The target is a RidA family protein from Coriobacteriales: MYSIFTPDAPQPSGTFSQGASAARYVFVSGQLPIDPASGVLRDASIGVQTVQVIRNVEAVLADVGLGIDSVCKVTLFLTDLNDLEAVDEVCSERFEKPYPARSVVGVSALPHGASIQMECVACR

The starting binder is a 121-residue nanobody: QVQLVESGGGLVQAGGSLRLSCAASGYTFSDYRHGWFRQAPGKEREGVAAMLISGSVTLYADSVKGRFTISRDKGKNTVYLQMDSLKPEDTATYYCAAIPKGRPFWSFDHWGQGTQVTVSS

In silico complex, binder last:
């Protein structure tokens, strides 16, 4: 197992890595809608936040030569489950069939006041 | 064949406004994401604004947020960039761009020839 680091995704601020590679699997830490250049959360619509979390996932995967098409599992954490339709609208523009397996979970809060967090597992 | 033709560039004084237009043809307009990029002499091309296919999500570079607005008219197959409160730093060649879904959000394959915007102090 080795950890993944890229300057093109938000920097970790604790006892975790941006991702980890183990055998054929790549585990991407839950991505918040933080702009990696500024290090600041995108305080914007759920659509803009969703674009940013997908971009952050892509950046972590790119470090190990993978793209979004290698993702086999997605977990979405939402502070408002009514946002799912808008989140899916954005996802439909980036993800293509066959779609990954997915869970959607409603939560009371996310770090930094985010409305969405996206966690992924990709397979080589 | 995808064709994109920009217009509306020119010389404007700082604080002024310009509206760029991009006439699109050769594809189904509503199936593509559109955006604007710019390139100043000696600098890399940078993303300025993008609109997702649904039209409900717009993205902006931090340097133009609050000053520039991307929009479109699907009936005219045209993409616009309204540029307000222009600064000399906005001087660049502006390019219209398009890409179908399934690609990274700031990754564009099709480009226009560009239109020059010059902001004088």
């Amino acid at each position: 197992m080795y950890s993944i680091f890229t300057p093109d995704a938000p920097q970790p601020s604790g006892t975790f890595s941006q991702g980890a590679s183990a055998a054929r699997y790549v585990f991407v830490s839950g991505q918040l809608p933080i702009d990696p250049a500024s290090g600041v959360l995108r305080d914007a619509s759920i659509g803009v936040q969703t674009v940013q979390v997908i971009r952050n996932v892509e950046a972590v995967l790119a470090d190990v030569g993978l793209g979004i098409d290698s993702v086999c599992k997605v977990t979405l954490f939402l502070t408002d489950l009514n946002d799912l339709e808008a989140v899916d609208e954005v996802c439909s523009e980036r993800f293509e069939k066959p779609y990954p397996a997915r869970s959607v979970v409603g939560v009371s809060a996310l770090p930094h006041g985010a409305s969405i967090q996206m966690e992924c597992v990709a397979c080589r | 064949q995808v064709q994109l033709v920009e217009s509306g560039g020119g010389l404007v004084q700082a604080g002024g406004s310009l509206r760029l237009s991009c006439a699109a043809s050769g594809y189904t307009f509503s199936d593509y994401r559109h955006g604007w990029f710019r390139q100043a002499p000696g600098k890399e091309r940078e993303g300025v604004a993008a609109m997702l296919i649904s039209g409900s999500v717009t993205l902006y570079a931090d340097s133009v947020k609050g000053r520039f607005t991307i929009s479109r008219d699907k009936g005219k197959n045209t993409v616009y960039l309204q540029m307000d409160s222009l600064k000399p730093e906005d001087t660049a060649t502006y390019y219209c761009a398009a890409i179908p879904k399934g690609r990274p959000f700031w990754s564009f394959d099709h480009w226009g020839q560009g239109t020059q915007v010059t902001v004088s102090s």

The site is largely helical. On the target, Gly47, Val48, Val51, Ile54 and Val90 offer a nonpolar surface, bordered by charged residues that include Arg55, Glu58, Glu89, Glu93 and Arg94. The nanobody, numbered sequentially along its chain, meets this surface mainly through CDR2 and CDR3. All structures and outcomes described here are model predictions, not experimental results. Each candidate is built from and compared with the reference, the best design so far.

The first candidate, Ile99Arg + Asp109Ala, changes two CDR3 residues that have no steady contact with the target. It is predicted to destabilize the complex. Arg99 forms a salt bridge with target Glu93, but binder Arg33 and Ser54 lose hydrogen bonds to that residue, and Ser54 stops packing on target Glu89. Two arginines may be competing for one glutamate, although removing Asp109 could also matter.

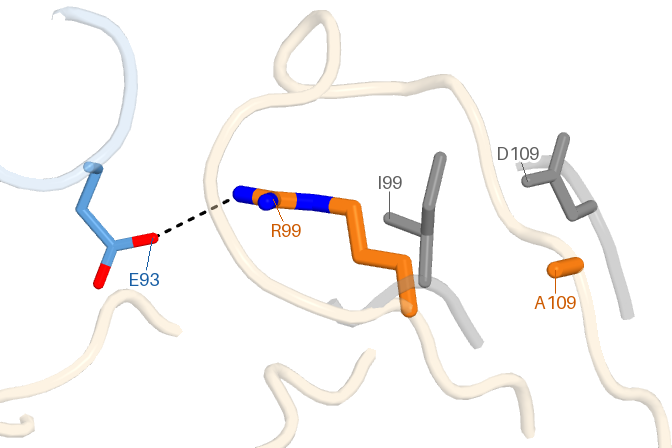
Ile99Arg + Asp109Ala beside target Glu93, with old side chains in gray, new ones in orange and target residues in blue. Dashes in these pictures mark polar contacts in a single prediction; only those that persist from model to model count as bonds in the text.

Leu52Val + Ser54Asp alters CDR2, where Leu52 packs on target Val90 and Glu93, and Ser54 lies against Glu89 while its backbone hydrogen-bonds to Glu93. The predicted destabilization is large, and no reliable binding mode emerges. An aspartate between two target glutamates would plausibly be repelled, and valine has less reach than leucine.

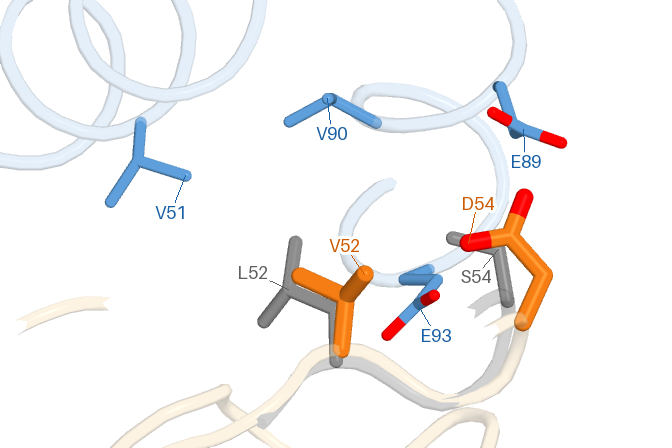
Leu52Val + Ser54Asp laid onto the reference pose, with target Val51, Glu89, Val90 and Glu93.

In Arg33Lys + Trp106Tyr, the CDR1 arginine being replaced bonds to both the side chain and backbone of target Glu93, and the CDR3 tryptophan rests on target Arg55. This pair is predicted to destabilize the complex severely. The nanobody cannot be placed with confidence, so the cause is unclear, though tyrosine offers an arginine less aromatic surface than tryptophan does.

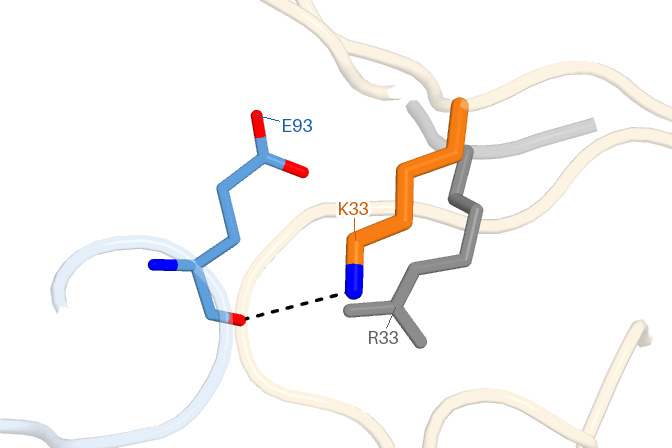
Arg33Lys beside target Glu93.

Pro104Tyr + Phe105Tyr changes the middle of CDR3. Pro104 leans on target Arg94, and Phe105 sits among Val51, Ile54, Val90 and Arg94. The complex is predicted to be far less stable, with no dependable pose. A hydroxyl may be costly to bury in that mostly nonpolar pocket, and losing proline may loosen the loop.

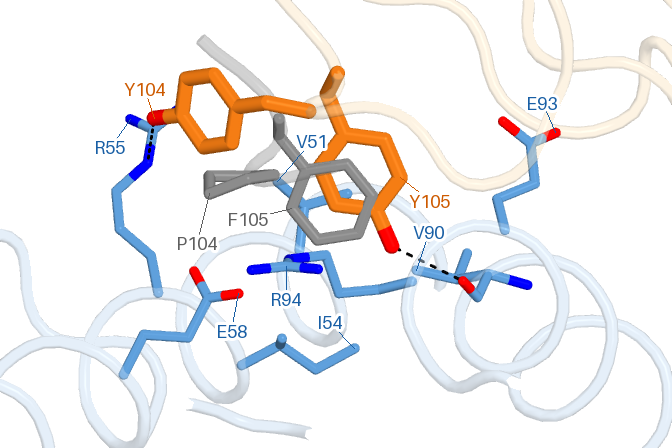
Pro104Tyr + Phe105Tyr with target Val51, Ile54, Val90, Arg94 and neighbors.

Arg33Ala + Ile99Arg removes the arginine that bonds to target Glu93 and places one at a CDR3 position with no steady contact. The mutations are predicted to stabilize the complex greatly, and this candidate becomes the reference. Ala33 makes no lasting contact and Arg99 only grazes Glu93, so the contacts do not explain the gain. Comparison with the first candidate suggests that Arg99 may need the room vacated by Arg33, but Asp109 also differs between the two.

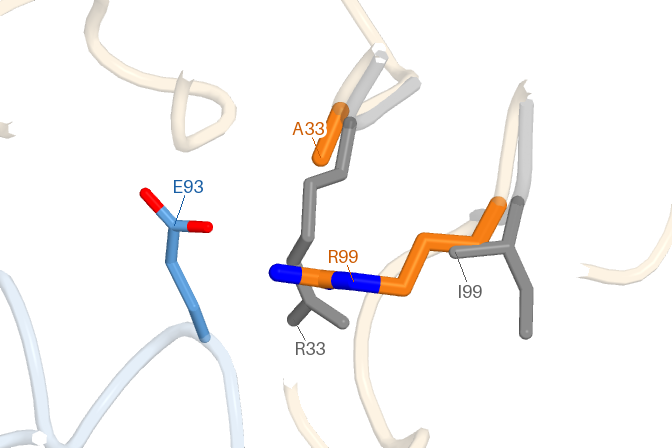
Arg33Ala + Ile99Arg near target Glu93.

Ser56Tyr + Phe105Leu replaces a CDR2 serine that hydrogen-bonds to target Glu89, along with the phenylalanine in the nonpolar pocket. Predicted stability falls sharply, and the binding mode becomes uncertain. Leucine may fill the pocket less well than a flat ring, or tyrosine may fit poorly beside Glu89.

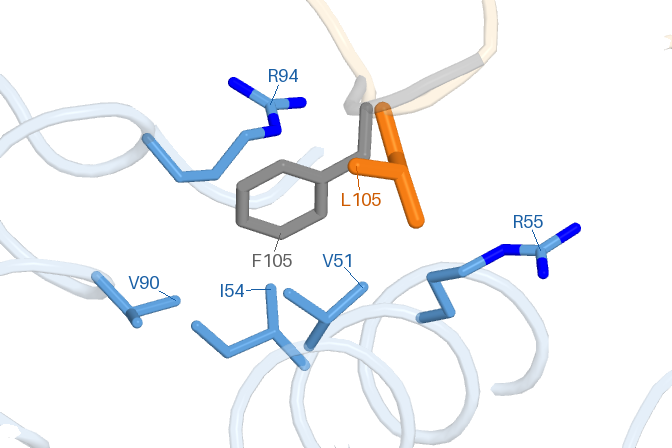
Phe105Leu laid onto the reference pose, with target Val51, Ile54, Arg55, Val90 and Arg94.

Lys101Arg + Pro104Val exchanges CDR3 residues that pack on target Glu93 and Arg94, respectively. Together they are predicted to destabilize the complex. Arg101 packs on target Ser92 and Glu93 and hydrogen-bonds to the side chain and backbone of Ser92, whereas Val104 merely brushes Glu58 and Arg94. The new bonds may not repay the loss of proline's packing and rigidity.

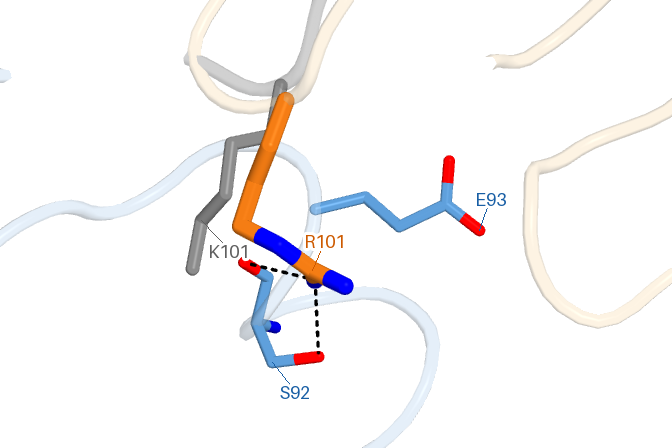
Lys101Arg with target Ser92 and Glu93.

Ser56Thr + Pro104Asn revisits the serine bonded to target Glu89 and the proline against target Arg94. A large loss of stability is predicted. Thr56 preserves the hydrogen bond, while Asn104 makes only glancing contact with target Glu58 and Arg94. This points tentatively to the missing proline, although threonine's extra methyl group is not tested separately.

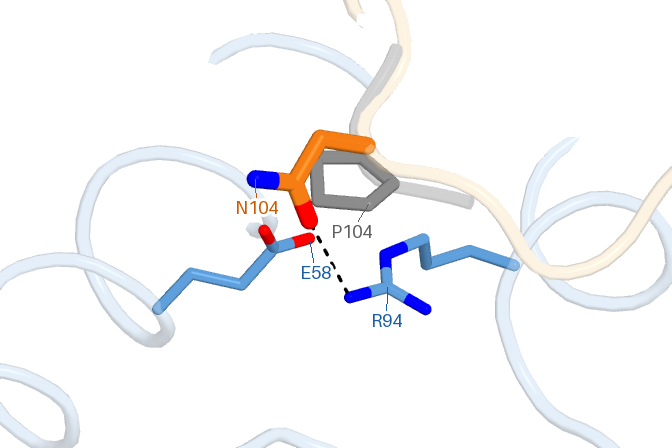
Pro104Asn with target Glu58 and Arg94.

Ile53Arg + Pro104Glu puts charges in place of that proline and of a CDR2 isoleucine, which packs on target Glu93 and hydrogen-bonds to it through the backbone. The candidate is predicted to form a less stable complex. Arg53 keeps those contacts, adding a salt bridge to Glu93 and a hydrogen bond to target Ser92. Glu104 pairs with target Arg55 but lies near the like-charged Glu58. Binder Phe105 takes over from Trp106 against Arg55, and Ser54 loses its backbone bond to Glu93. Repulsion and rearrangement probably outweigh the new ion pairs.

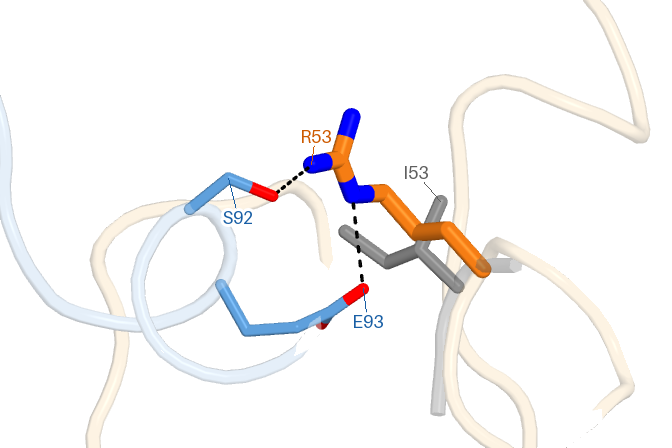
Ile53Arg with target Ser92 and Glu93.

Leu52Val + Lys101Ala shortens two side chains that lie on target Glu93, with the leucine also reaching Val90. Destabilization is the predicted result. Val52 retains Glu93 but loses Val90, and Ala101 scarcely reaches Glu93, so thinner packing is a likely cause.

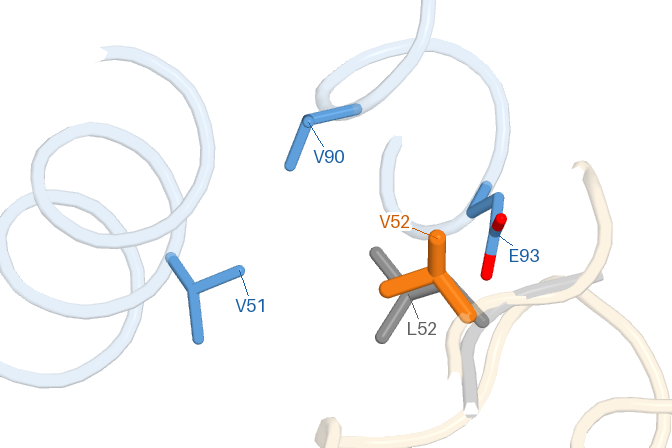
Leu52Val with target Val51, Val90 and Glu93.

Leu52Ile + Ile53Trp changes adjacent CDR2 residues, both touching target Glu93 and the first also Val90. It is predicted to destabilize the complex substantially. Ile52 misses Val90, while Trp53 keeps the isoleucine's contacts. Around Glu93, binder Phe105 gains packing, Lys101 loses it, and Ser54 loses its backbone bond. Earlier branching at 52 and added bulk at 53 may shift how the loop sits.

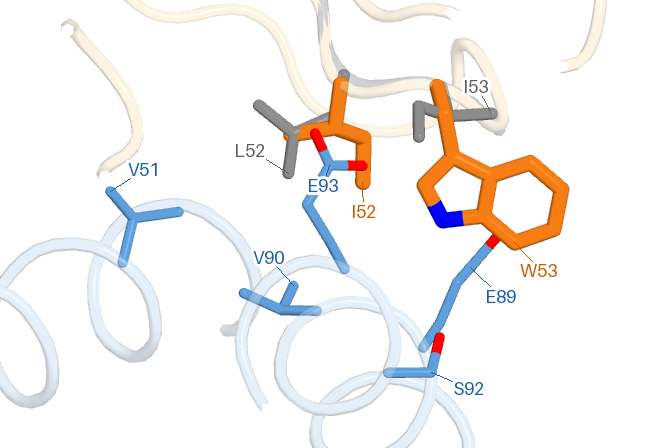
Leu52Ile + Ile53Trp with target Glu89, Val90, Glu93 and neighbors.

Leu52Phe + Leu59Ser replaces the leucine on target Val90 and Glu93 and a second CDR2 leucine that covers target Val48 and Val51. The predicted complex is much less stable. Phe52 packs on Val51 and Glu93 but not Val90, and Ser59 hardly meets Val48. Framework Asp62 also loses its salt bridge to target Arg42 and its unfavorable approach to Asp35. Uncovering the target's valines probably costs hydrophobic burial.

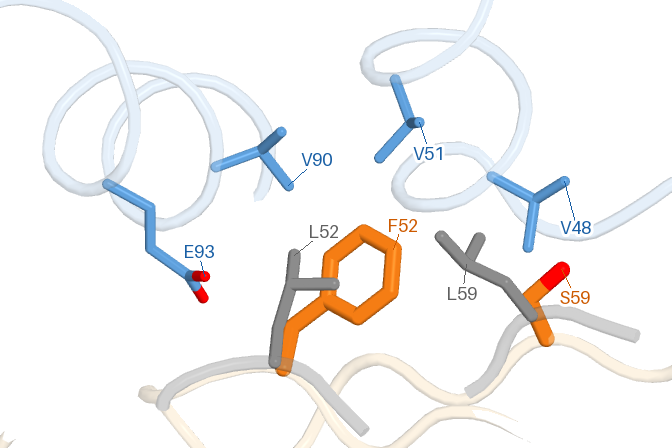
Leu52Phe + Leu59Ser with target Val48, Val51, Val90 and Glu93.

Ser56Arg + Gly102Phe changes the serine bonded to target Glu89 and a CDR3 glycine whose backbone hydrogen-bonds to target Glu93 and Arg94. This combination is predicted to stabilize the complex and becomes the reference. Arg56 forms a salt bridge with Glu89, and Phe102 keeps both backbone bonds while packing on target Arg94, Phe95 and Glu96. Binder Leu52 gains contact with target Val51, though Lys101 leaves Glu93. Charge pairing and added surface could both contribute.

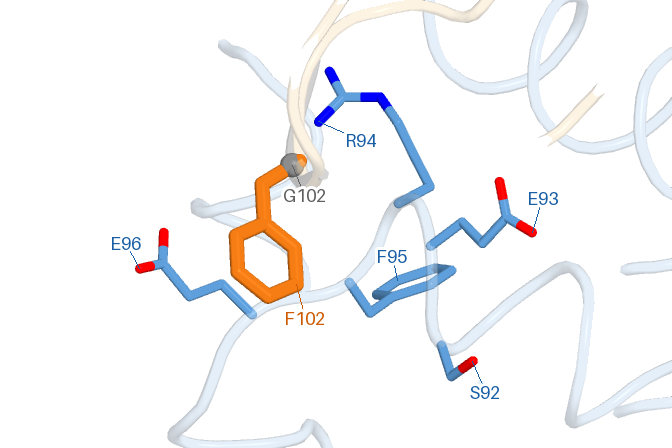
Gly102Phe with target Ser92, Glu93, Arg94, Phe95 and Glu96.

Phe102Gly + Arg103Gly removes the ring lying on target Arg94, Phe95 and Glu96, and the side chain of a neighbor whose backbone bonds to Arg94. The prediction is a strong destabilization. Gly102 keeps the backbone bonds but not the packing, and Gly103 only skims target Glu93 and Arg94. Binder Lys101 returns to Glu93, and Leu52 loses target Val51. Beyond the lost surface, consecutive glycines may make the loop too flexible.

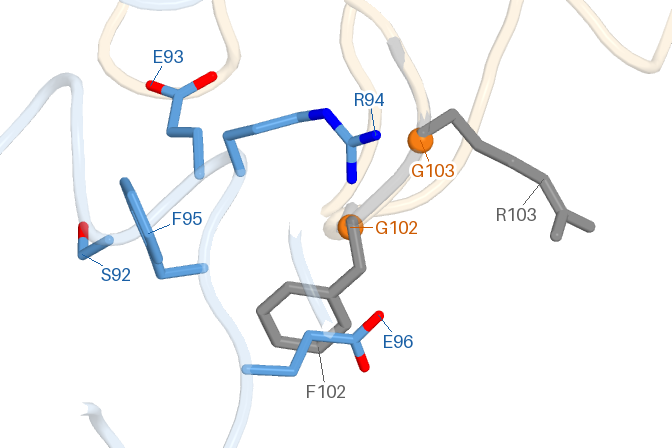
Phe102Gly + Arg103Gly with target Ser92 through Glu96.

Ile53His + Arg103Tyr substitutes aromatic residues for the isoleucine on target Glu93 and the arginine whose backbone bonds to target Arg94. These mutations are predicted to destabilize the complex heavily. His53 adds a hydrogen bond to Glu93, binder Arg99 gains a salt bridge to it, and Arg56 packs on target Glu89. However, Tyr103 loses the bond to Arg94, Ser54 loses its backbone bond to Glu93, and binder Leu52 and Val57 lose target Val51 and Val48, respectively. The polar gains seem to come at the expense of overall fit.

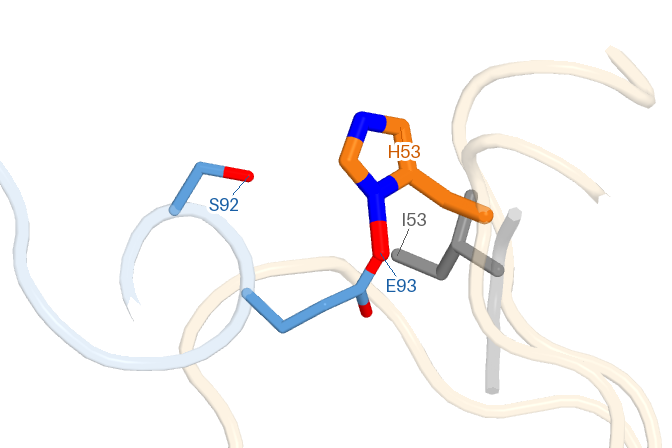
Ile53His with target Ser92 and Glu93.

Ile53Lys + Ser54Ala replaces two residues whose backbones bond to target Glu93, with the serine also packing on and hydrogen-bonding to Glu89. Here the complex is predicted to lose much of its stability, and no convincing pose is found. Alanine lacks the hydroxyl likely to engage Glu89, and lysine may pack less snugly than isoleucine.

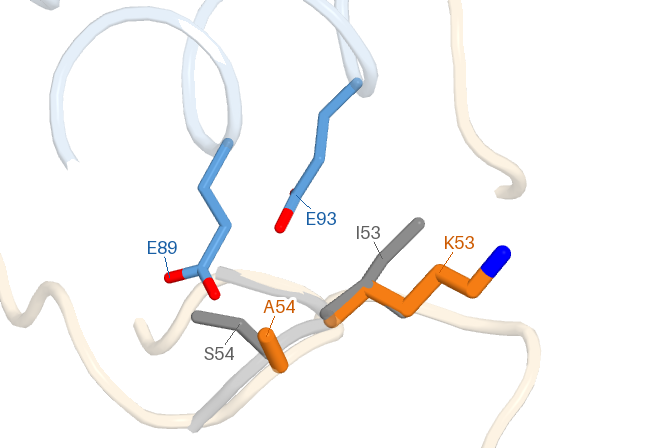
Ile53Lys + Ser54Ala laid onto the reference pose, with target Glu89 and Glu93.

The best design overall carries Arg33Ala + Ser56Arg + Ile99Arg + Gly102Phe. It is predicted, with a confidently modelled interface, to form a far more stable complex than the starting nanobody.

Its sequence is: QVQLVESGGGLVQAGGSLRLSCAASGYTFSDYAHGWFRQAPGKEREGVAAMLISGRVTLYADSVKGRFTISRDKGKNTVYLQMDSLKPEDTATYYCAARPKFRPFWSFDHWGQGTQVTVSS

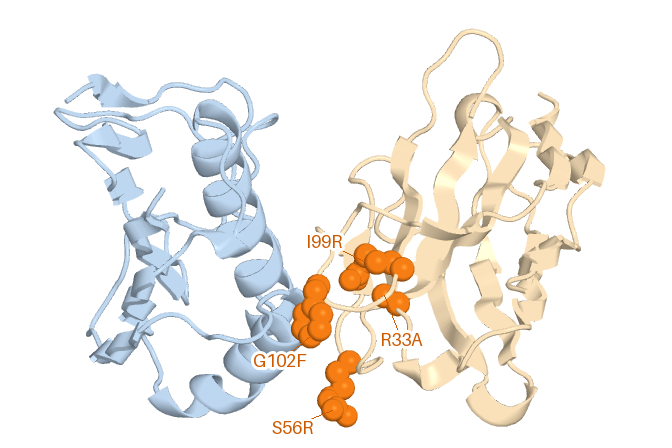
The final complex, with the target in pale blue, the binder in pale orange and side chains that differ from the start as orange spheres.

Because the mutations come in pairs, preferences at single positions remain inferences. The predictions favor a binder that covers the target's nonpolar surface with closely fitting side chains: Phe105 among Val51, Ile54 and Val90, Leu52 reaching Val90, and Val57 and Leu59 over Val48. Along the edge, they favor Pro104 against target Arg94, Trp106 against Arg55, and an aromatic ring at 102 extending to Phe95 and Glu96.

The favored polar contacts are backbone hydrogen bonds from binder residues 53, 54, 102 and 103 to target Glu93 and Arg94, with Ser54 and a positive charge at 56 facing Glu89. Near Glu93, alanine at 33 with arginine at 99 is preferred, for reasons the contacts leave open. The predictions argue against acidic residues beside the target's glutamates, against replacing Leu52, Ile53, Pro104 or Phe105, and against adding salt bridges or hydrogen bonds at the cost of existing packing and backbone contacts.